# Editing a nanobody against Giardia nuclear transport factor 2

The target is nuclear transport factor 2 from Giardia intestinalis. The site spans helices, loops and a stretch of strands, mixing polar side chains with aliphatic and aromatic ones.

Target sequence: MDPNSLASSFVQHYYSNFCNQATRANVLSLYSPTAQMIFNGTHCRGIEAIQQQLERMSFKTVNIPNPTISAMDLGGRYLVKVSGLLSIDDSNQPIGFAHVFVLGSNNGSFYIEGEIFSFAIN

The binder is a 118-residue nanobody, which meets this site through its three complementarity-determining loops, CDR1, CDR2 and CDR3.

Starting nanobody: EVQLVESGGGLVQPGGSLRLSCAASGFTLSYYLMSWVRQAPGKGLEWIGRIWVAGDTDYNPSLQSLVTISRDNSKNTLYLQMNSLRAEDTATYYCARARFFPRQFDYWGQGTTVTVSS

All structures and outcomes here are computed, and none is measured experimentally. Numbering runs sequentially along each chain and follows no antibody scheme. Each trial edits the best nanobody so far, called the parent, and is compared with it. Target residues are labelled as such; all others belong to the nanobody.

## Trial 1: p.Tyr31Ala

Alanine replaces Tyr31 in CDR1, which rests against target Leu28, Ile47 and Glu48. The variant ranks worse. No reliable binding pose emerges, but a methyl group probably cannot cover this partly hydrophobic patch as the ring does.

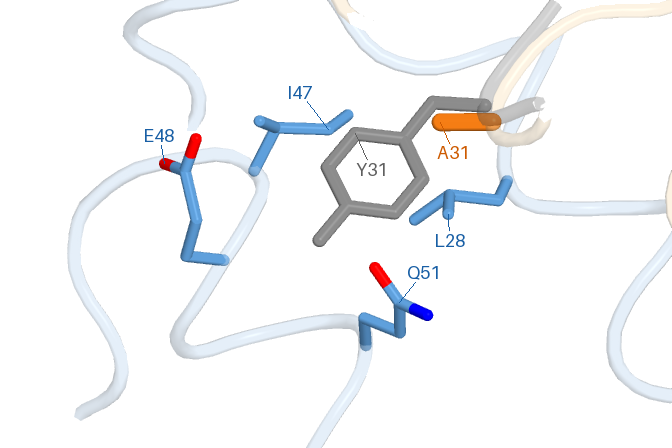
The p.Tyr31Ala edit, with the old side chain gray, the new one orange, and target Leu28, Ile47, Glu48 and Gln51 blue. These views use one predicted model apiece and draw its polar contacts as dashes; the description keeps to bonds found in a majority of the models.

## Trial 2: p.Trp52Tyr/p.Asp56Leu

In CDR2, Trp52 lies against target His13 and Asn26, while Asp56 only grazes that asparagine. With tyrosine and leucine in their places, predicted affinity is lower. The new contacts are uncertain, and the cost could come from the changed ring, the lost carboxylate or both.

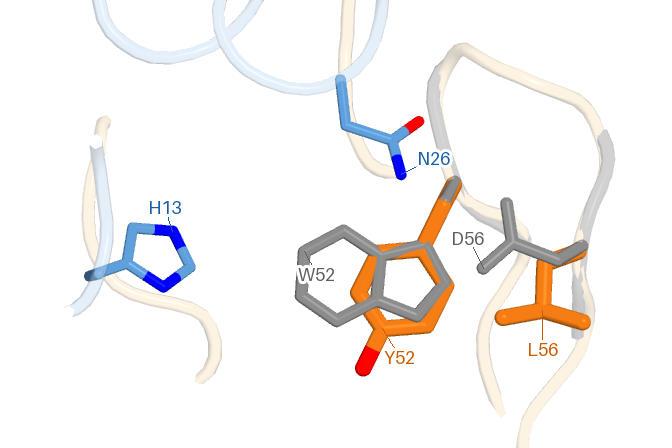
The p.Trp52Tyr/p.Asp56Leu variant overlaid on the parent's pose, with target His13 and Asn26.

## Trial 3: p.Val53Tyr

Val53 in CDR2 touches target Ala25, Asn26 and Leu28, and its backbone hydrogen-bonds to the asparagine. Tyrosine here ranks worse. The complex cannot be modelled with confidence; a long aromatic side chain may be hard to accommodate where the backbone approaches the target so closely.

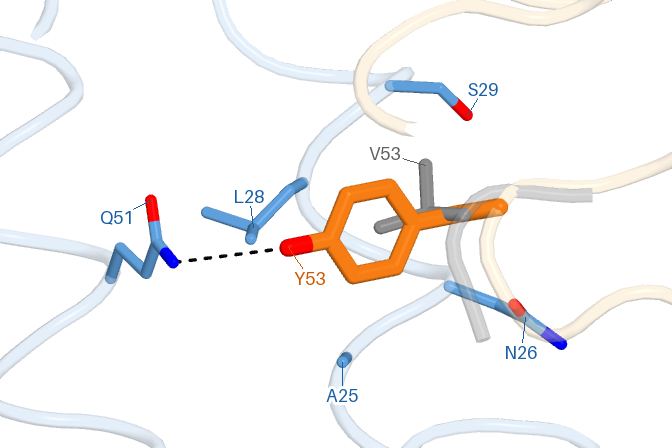
The p.Val53Tyr edit beside target Ala25, Asn26, Leu28, Ser29 and Gln51.

## Trial 4: p.Ala54Asp/p.Phe101Leu

Aspartate replaces Ala54 in CDR2, whose backbone hydrogen-bonds to target Asn26. Leucine replaces Phe101 in CDR3, which contacts target Leu6 and Phe110 and shares a backbone hydrogen bond with the latter.

The pair lowers predicted affinity and leaves no dependable pose. Placing a charge against the target could be costly, as could losing an aromatic surface, and this trial cannot separate the two.

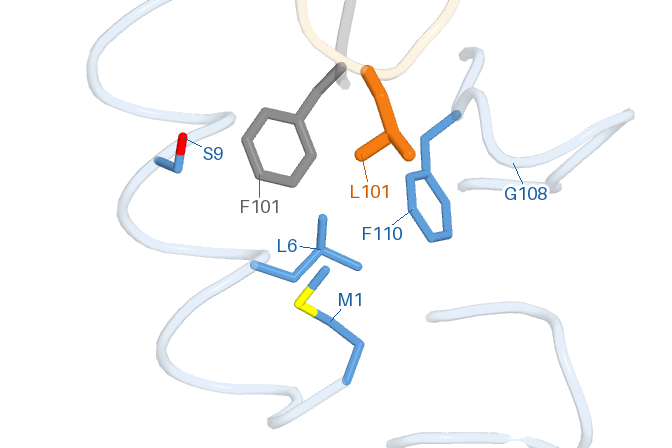
The p.Phe101Leu edit overlaid on the parent's pose, near target Leu6, Ser9, Gly108 and Phe110.

## Trial 5: p.Trp52Leu

Trp52, the CDR2 neighbour of target His13 and Asn26, becomes leucine. This design ranks better and becomes the parent.

Leu52 keeps only the contact with target Asn26. Elsewhere, Asp56 now hydrogen-bonds to that asparagine, and Phe100 reaches target Ser109. The smaller hydrophobic side chain may let the loops settle more favorably, so an edit can give up a contact and still help its neighbours.

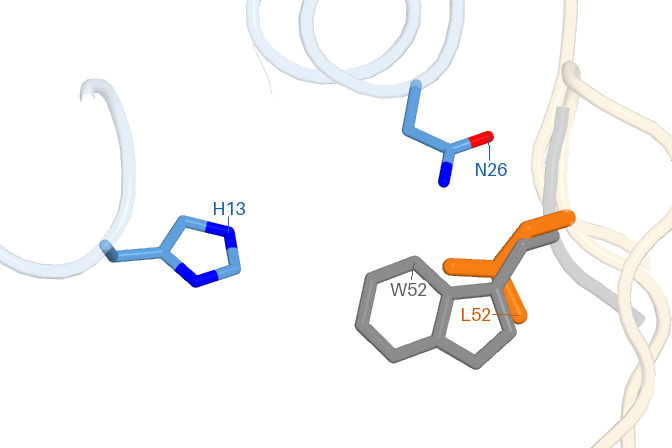
The p.Trp52Leu edit with target His13 and Asn26.

## Trial 6: p.Asp56Met

In the new parent, Asp56 hydrogen-bonds to target Asn26. Substituting methionine gives much lower predicted affinity. There is no trustworthy pose to inspect, but a thioether is a poor hydrogen-bond acceptor and probably cannot stand in for the carboxylate.

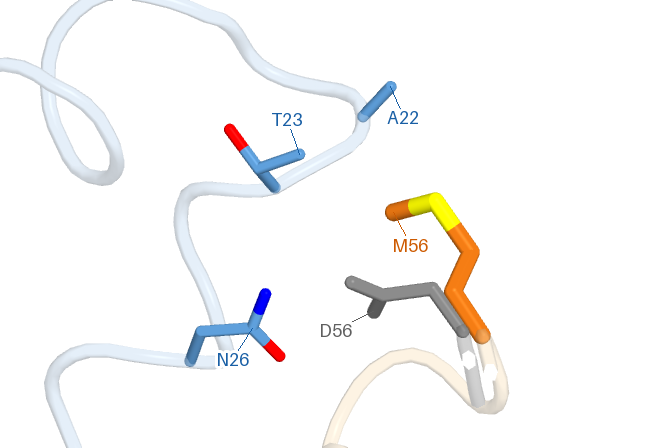
The p.Asp56Met edit overlaid on the parent's pose, near target Ala22, Thr23 and Asn26.

## Trial 7: p.Asp56Val

Valine takes the place of Asp56, the hydrogen-bond partner of target Asn26. The design ranks far worse, and its placement is unresolved. Valine is close to aspartate in size but has no polar side-chain atoms, which suggests that compactness alone is insufficient.

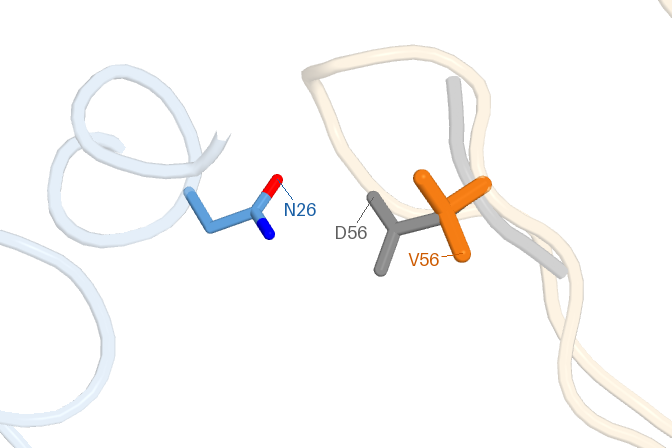
The p.Asp56Val edit overlaid on the parent's pose, beside target Asn26.

## Trial 8: p.Leu52Ser

Leu52, which leans on target Asn26, becomes a small, polar serine. Predicted affinity is lower, with no convincing model of the complex. Since leucine outranks both tryptophan and serine, this position seems to prefer a nonpolar side chain of intermediate size.

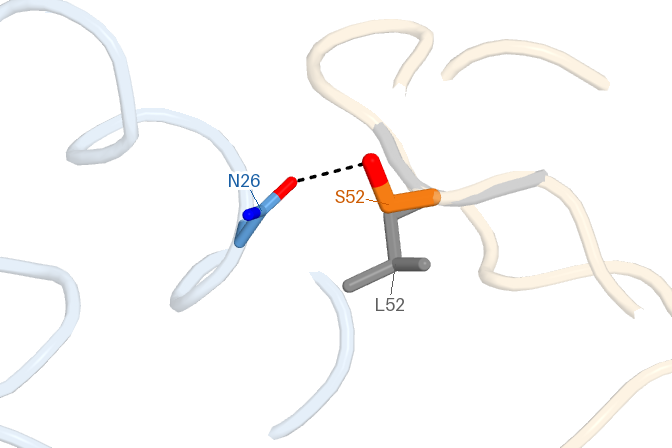
The p.Leu52Ser edit next to target Asn26.

## Trial 9: p.Asp56Arg

Arginine reverses the charge of Asp56, which hydrogen-bonds to target Asn26. The result ranks far worse, and its contacts cannot be assigned. Arginine is long and donates hydrogen bonds, so together with methionine and valine it points to a need for a short acceptor facing the target's amide.

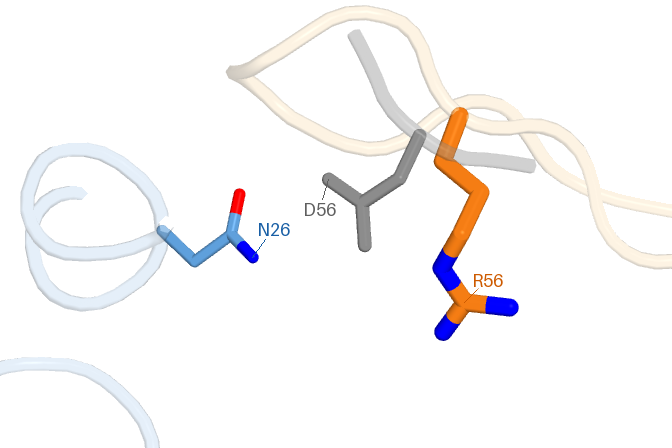
The p.Asp56Arg edit next to target Asn26.

## Trial 10: p.Val53Pro/p.Gln104Arg

Proline replaces Val53, which in this parent touches target Ala25 and Leu28 and bonds through its backbone to target Asn26. Arginine replaces Gln104, a CDR3 residue resting on target Ser109. Predicted affinity is much higher, and both edits join Leu52 in the parent.

Pro53 sits against target Ala25 and Asn26, while Arg104 hydrogen-bonds to target Asn106, including its backbone. Tyr31 gains a backbone-to-backbone hydrogen bond with target Ser29, and Phe100 gains contact with target Asn106. Proline may stiffen CDR2 and arginine may supply useful reach, but neither can be credited alone.

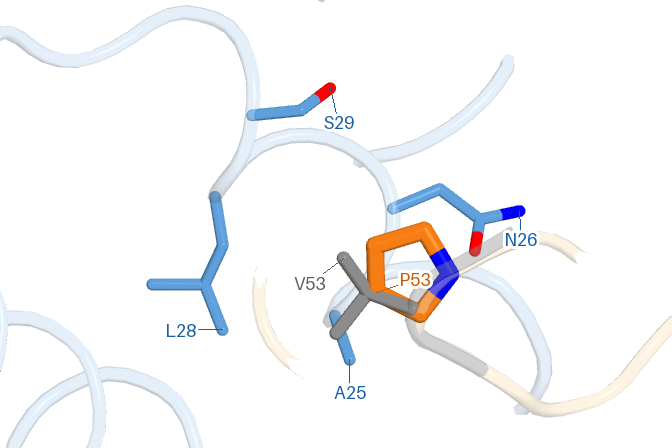
The p.Val53Pro edit among target Ala25, Asn26, Leu28 and Ser29.

## Trial 11: p.Ala54Leu

Ala54 now touches target Thr23 and retains its backbone hydrogen bond to target Asn26. Enlarging it to leucine makes the design rank far worse. No clear pose is found; the added bulk plausibly pushes CDR2 away from the surface its backbone must reach.

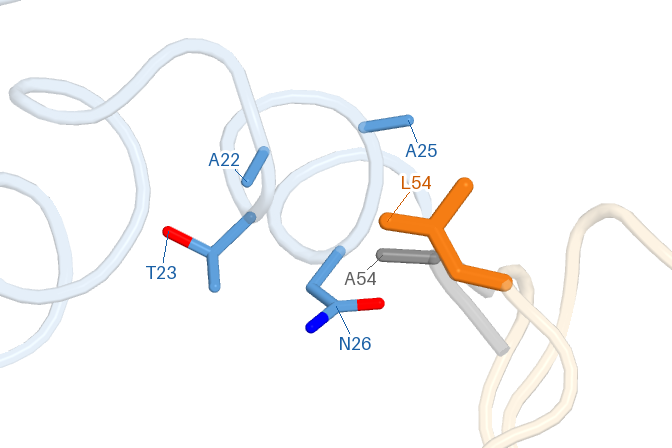
The p.Ala54Leu edit near target Ala22, Thr23, Ala25 and Asn26.

## Trial 12: p.Phe100Met

Phe100 in CDR3 nestles against target Asn106, Ser109, Phe110 and Tyr111. With methionine here, predicted affinity is lower.

Met100 keeps those neighbours and adds a backbone hydrogen bond with target Ser29, which Arg99 also now touches. However, Tyr31 loses its bond to that serine, and Arg104 loses a hydrogen bond to target Asn106. A flexible chain may fill this space less well than a flat ring.

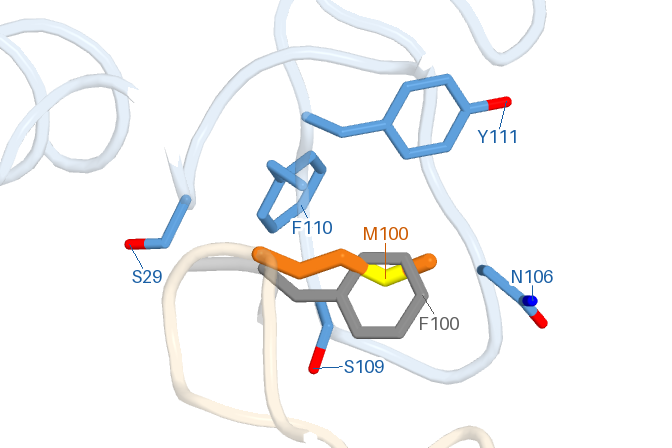
The p.Phe100Met edit with target Ser29, Asn106, Ser109, Phe110 and Tyr111.

## Trial 13: p.Phe100Ser

Serine replaces the same Phe100 ring, beside target Asn106, Ser109, Phe110 and Tyr111. The variant ranks worse.

Ser100 makes a backbone hydrogen bond with target Ser29 but, of the ring's neighbours, retains only target Ser109 and Tyr111. Arg104 trades a hydrogen bond to target Asn106 for one to the backbone of target Asn107, and Arg99 meets target Pro33. These gains apparently cannot offset the lost aromatic packing.

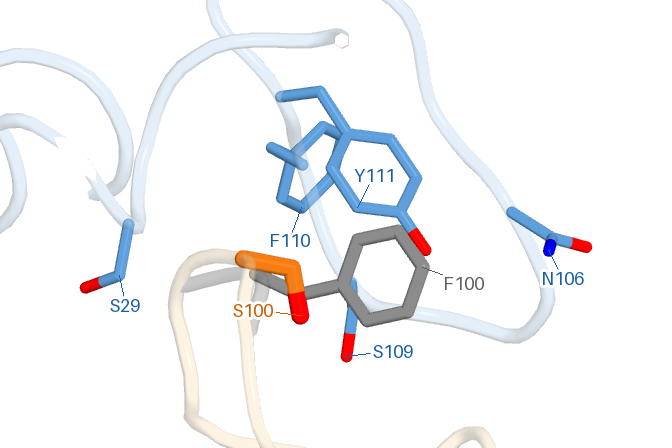
The p.Phe100Ser edit with target Ser29, Asn106, Ser109, Phe110 and Tyr111.

## Trial 14: p.Pro53Ile

Pro53, seated on target Ala25 and Asn26, becomes isoleucine. Predicted affinity is far lower, and the binding geometry is uncertain. Isoleucine is also nonpolar, so its greater bulk or the loss of proline's backbone restraint is the likelier cause.

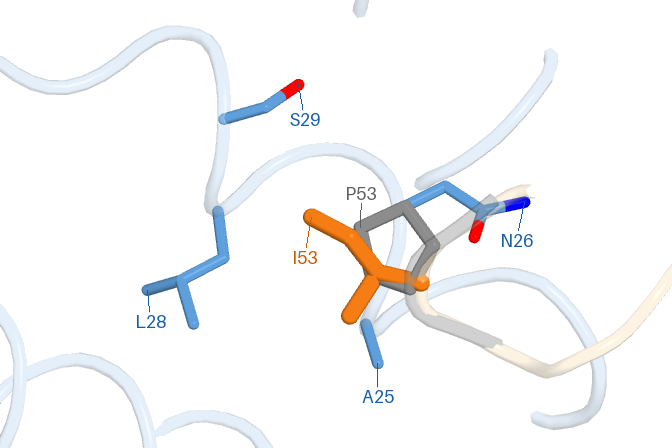
The p.Pro53Ile edit among target Ala25, Asn26, Leu28 and Ser29.

## Trial 15: p.Arg103Pro

Arg103 in CDR3 hydrogen-bonds to target Ser29. With proline in its place, the design ranks far better, and the edit is carried forward.

Pro103 makes no consistent contact with the target, but the backbone of Phe100 now hydrogen-bonds to that of target Ser29. Proline may hold CDR3 in a suitable shape, or removing arginine may clear the approach. The Met100 and Ser100 variants also have this bond, so it does not by itself ensure a better rank.

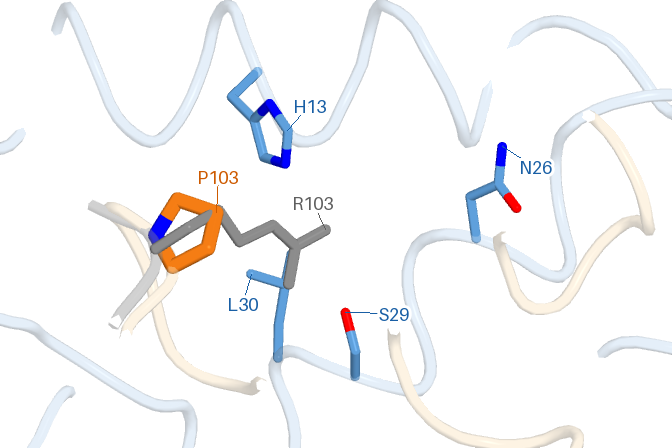
The p.Arg103Pro edit near target His13, Asn26, Ser29 and Leu30.

## Trial 16: p.Tyr32Phe/p.Arg104Lys

Phenylalanine replaces Tyr32 in CDR1, which brushes target Ser29, Pro33 and Ile47. Lysine replaces Arg104, which hydrogen-bonds to target Asn106. Predicted affinity is essentially unchanged, and the parent stays.

Phe32 grazes target Ser29, and Lys104 only skims target Asn106, Asn107 and Ser109. Leu33 gains contact with target Ser29, while Phe100 loses target Asn106 and Ser109, and Pro102 also loses the latter. Both conservative edits may be tolerated, or their effects may cancel.

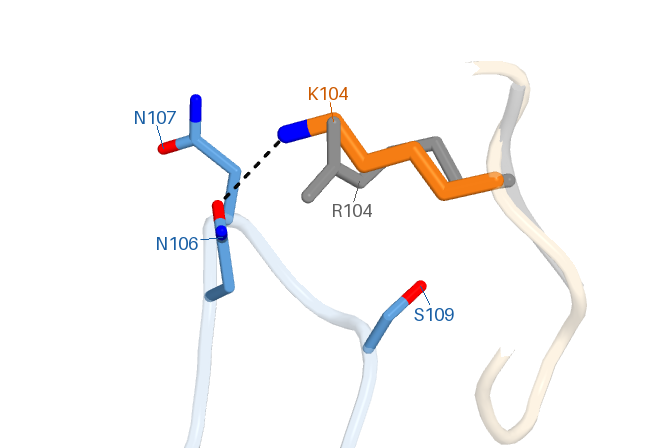
The p.Arg104Lys edit beside target Asn106, Asn107 and Ser109.

## Trial 17: p.Phe100Leu

Phe100 now combines its backbone bond to target Ser29 with packing against target Asn106, Ser109, Phe110 and Tyr111. Leucine at this position ranks worse. It preserves all of these contacts except the one with target Phe110. As with methionine and serine, the likely deficit is the broad, flat surface of the ring.

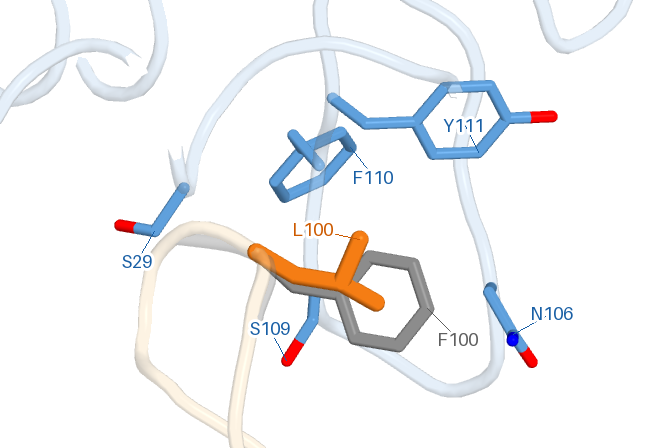
The p.Phe100Leu edit with target Ser29, Asn106, Ser109, Phe110 and Tyr111.

## Trial 18: p.Pro53Arg

Arginine replaces Pro53 against target Ala25 and Asn26. The variant has much lower predicted affinity.

Arg53 touches target Ala25 and Leu28, hydrogen-bonds to target Gln51 and bonds through its backbone to target Asn26. Meanwhile, Tyr31 loses its packing against target Leu28 and Ile47 and its backbone bond with target Ser29. The long side chain seems to make its contacts at the expense of CDR1, consistent with tyrosine and isoleucine also being too bulky here.

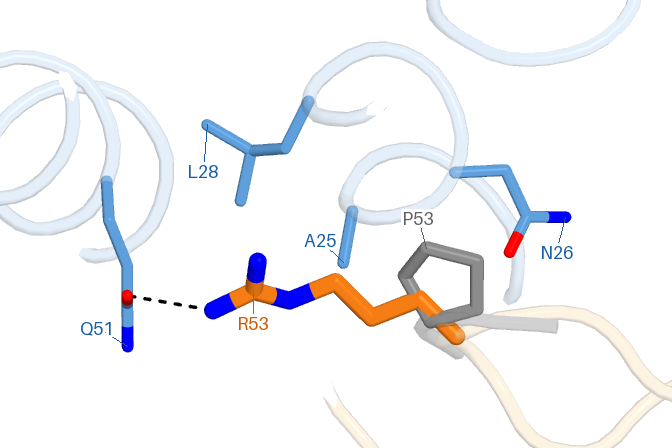
The p.Pro53Arg edit among target Ala25, Asn26, Leu28 and Gln51.

## What this target wants from a binder

The best design is that of trial 15, p.Trp52Leu/p.Val53Pro/p.Arg103Pro/p.Gln104Arg. It ranks far better than the starting nanobody, and its interface is predicted with confidence.

Final nanobody: EVQLVESGGGLVQPGGSLRLSCAASGFTLSYYLMSWVRQAPGKGLEWIGRILPAGDTDYNPSLQSLVTISRDNSKNTLYLQMNSLRAEDTATYYCARARFFPPRFDYWGQGTTVTVSS

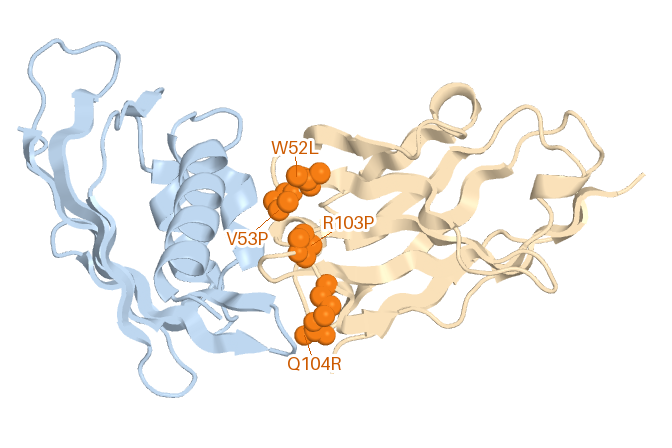
The whole final complex, with the target pale blue, the nanobody pale orange and the side chains that differ from the start as orange spheres.

Around target Asn26, the predictions favor a compact CDR2: a medium-sized hydrophobic leucine at 52, proline at 53, a small alanine at 54 and a hydrogen-bonding aspartate at 56.

Elsewhere they favor aromatic rings. Tyr31 covers target Leu28, Ile47, Glu48 and Gln51 and, like Thr28, hydrogen-bonds to that glutamate. Phe100 lies against target Asn106, Ser109, Phe110 and Tyr111, and both Tyr31 and Phe100 pair their backbones with target Ser29. Phe101 meets target Ser9, Phe10 and His13 and bonds to the backbone of target Phe110, although its ring is never tested alone. Further along CDR3, proline is favored at 103, probably for loop shape. Arg104 reaches target Asn106, but its individual contribution is unresolved.

The predictions argue against added bulk at 53 or 54, nonpolar or positive replacements for Asp56, a very large or very small residue at 52, and removal of the rings at 31 or 100. They favor edits that preserve the fit of the neighbouring loops over those that merely add contacts at one position.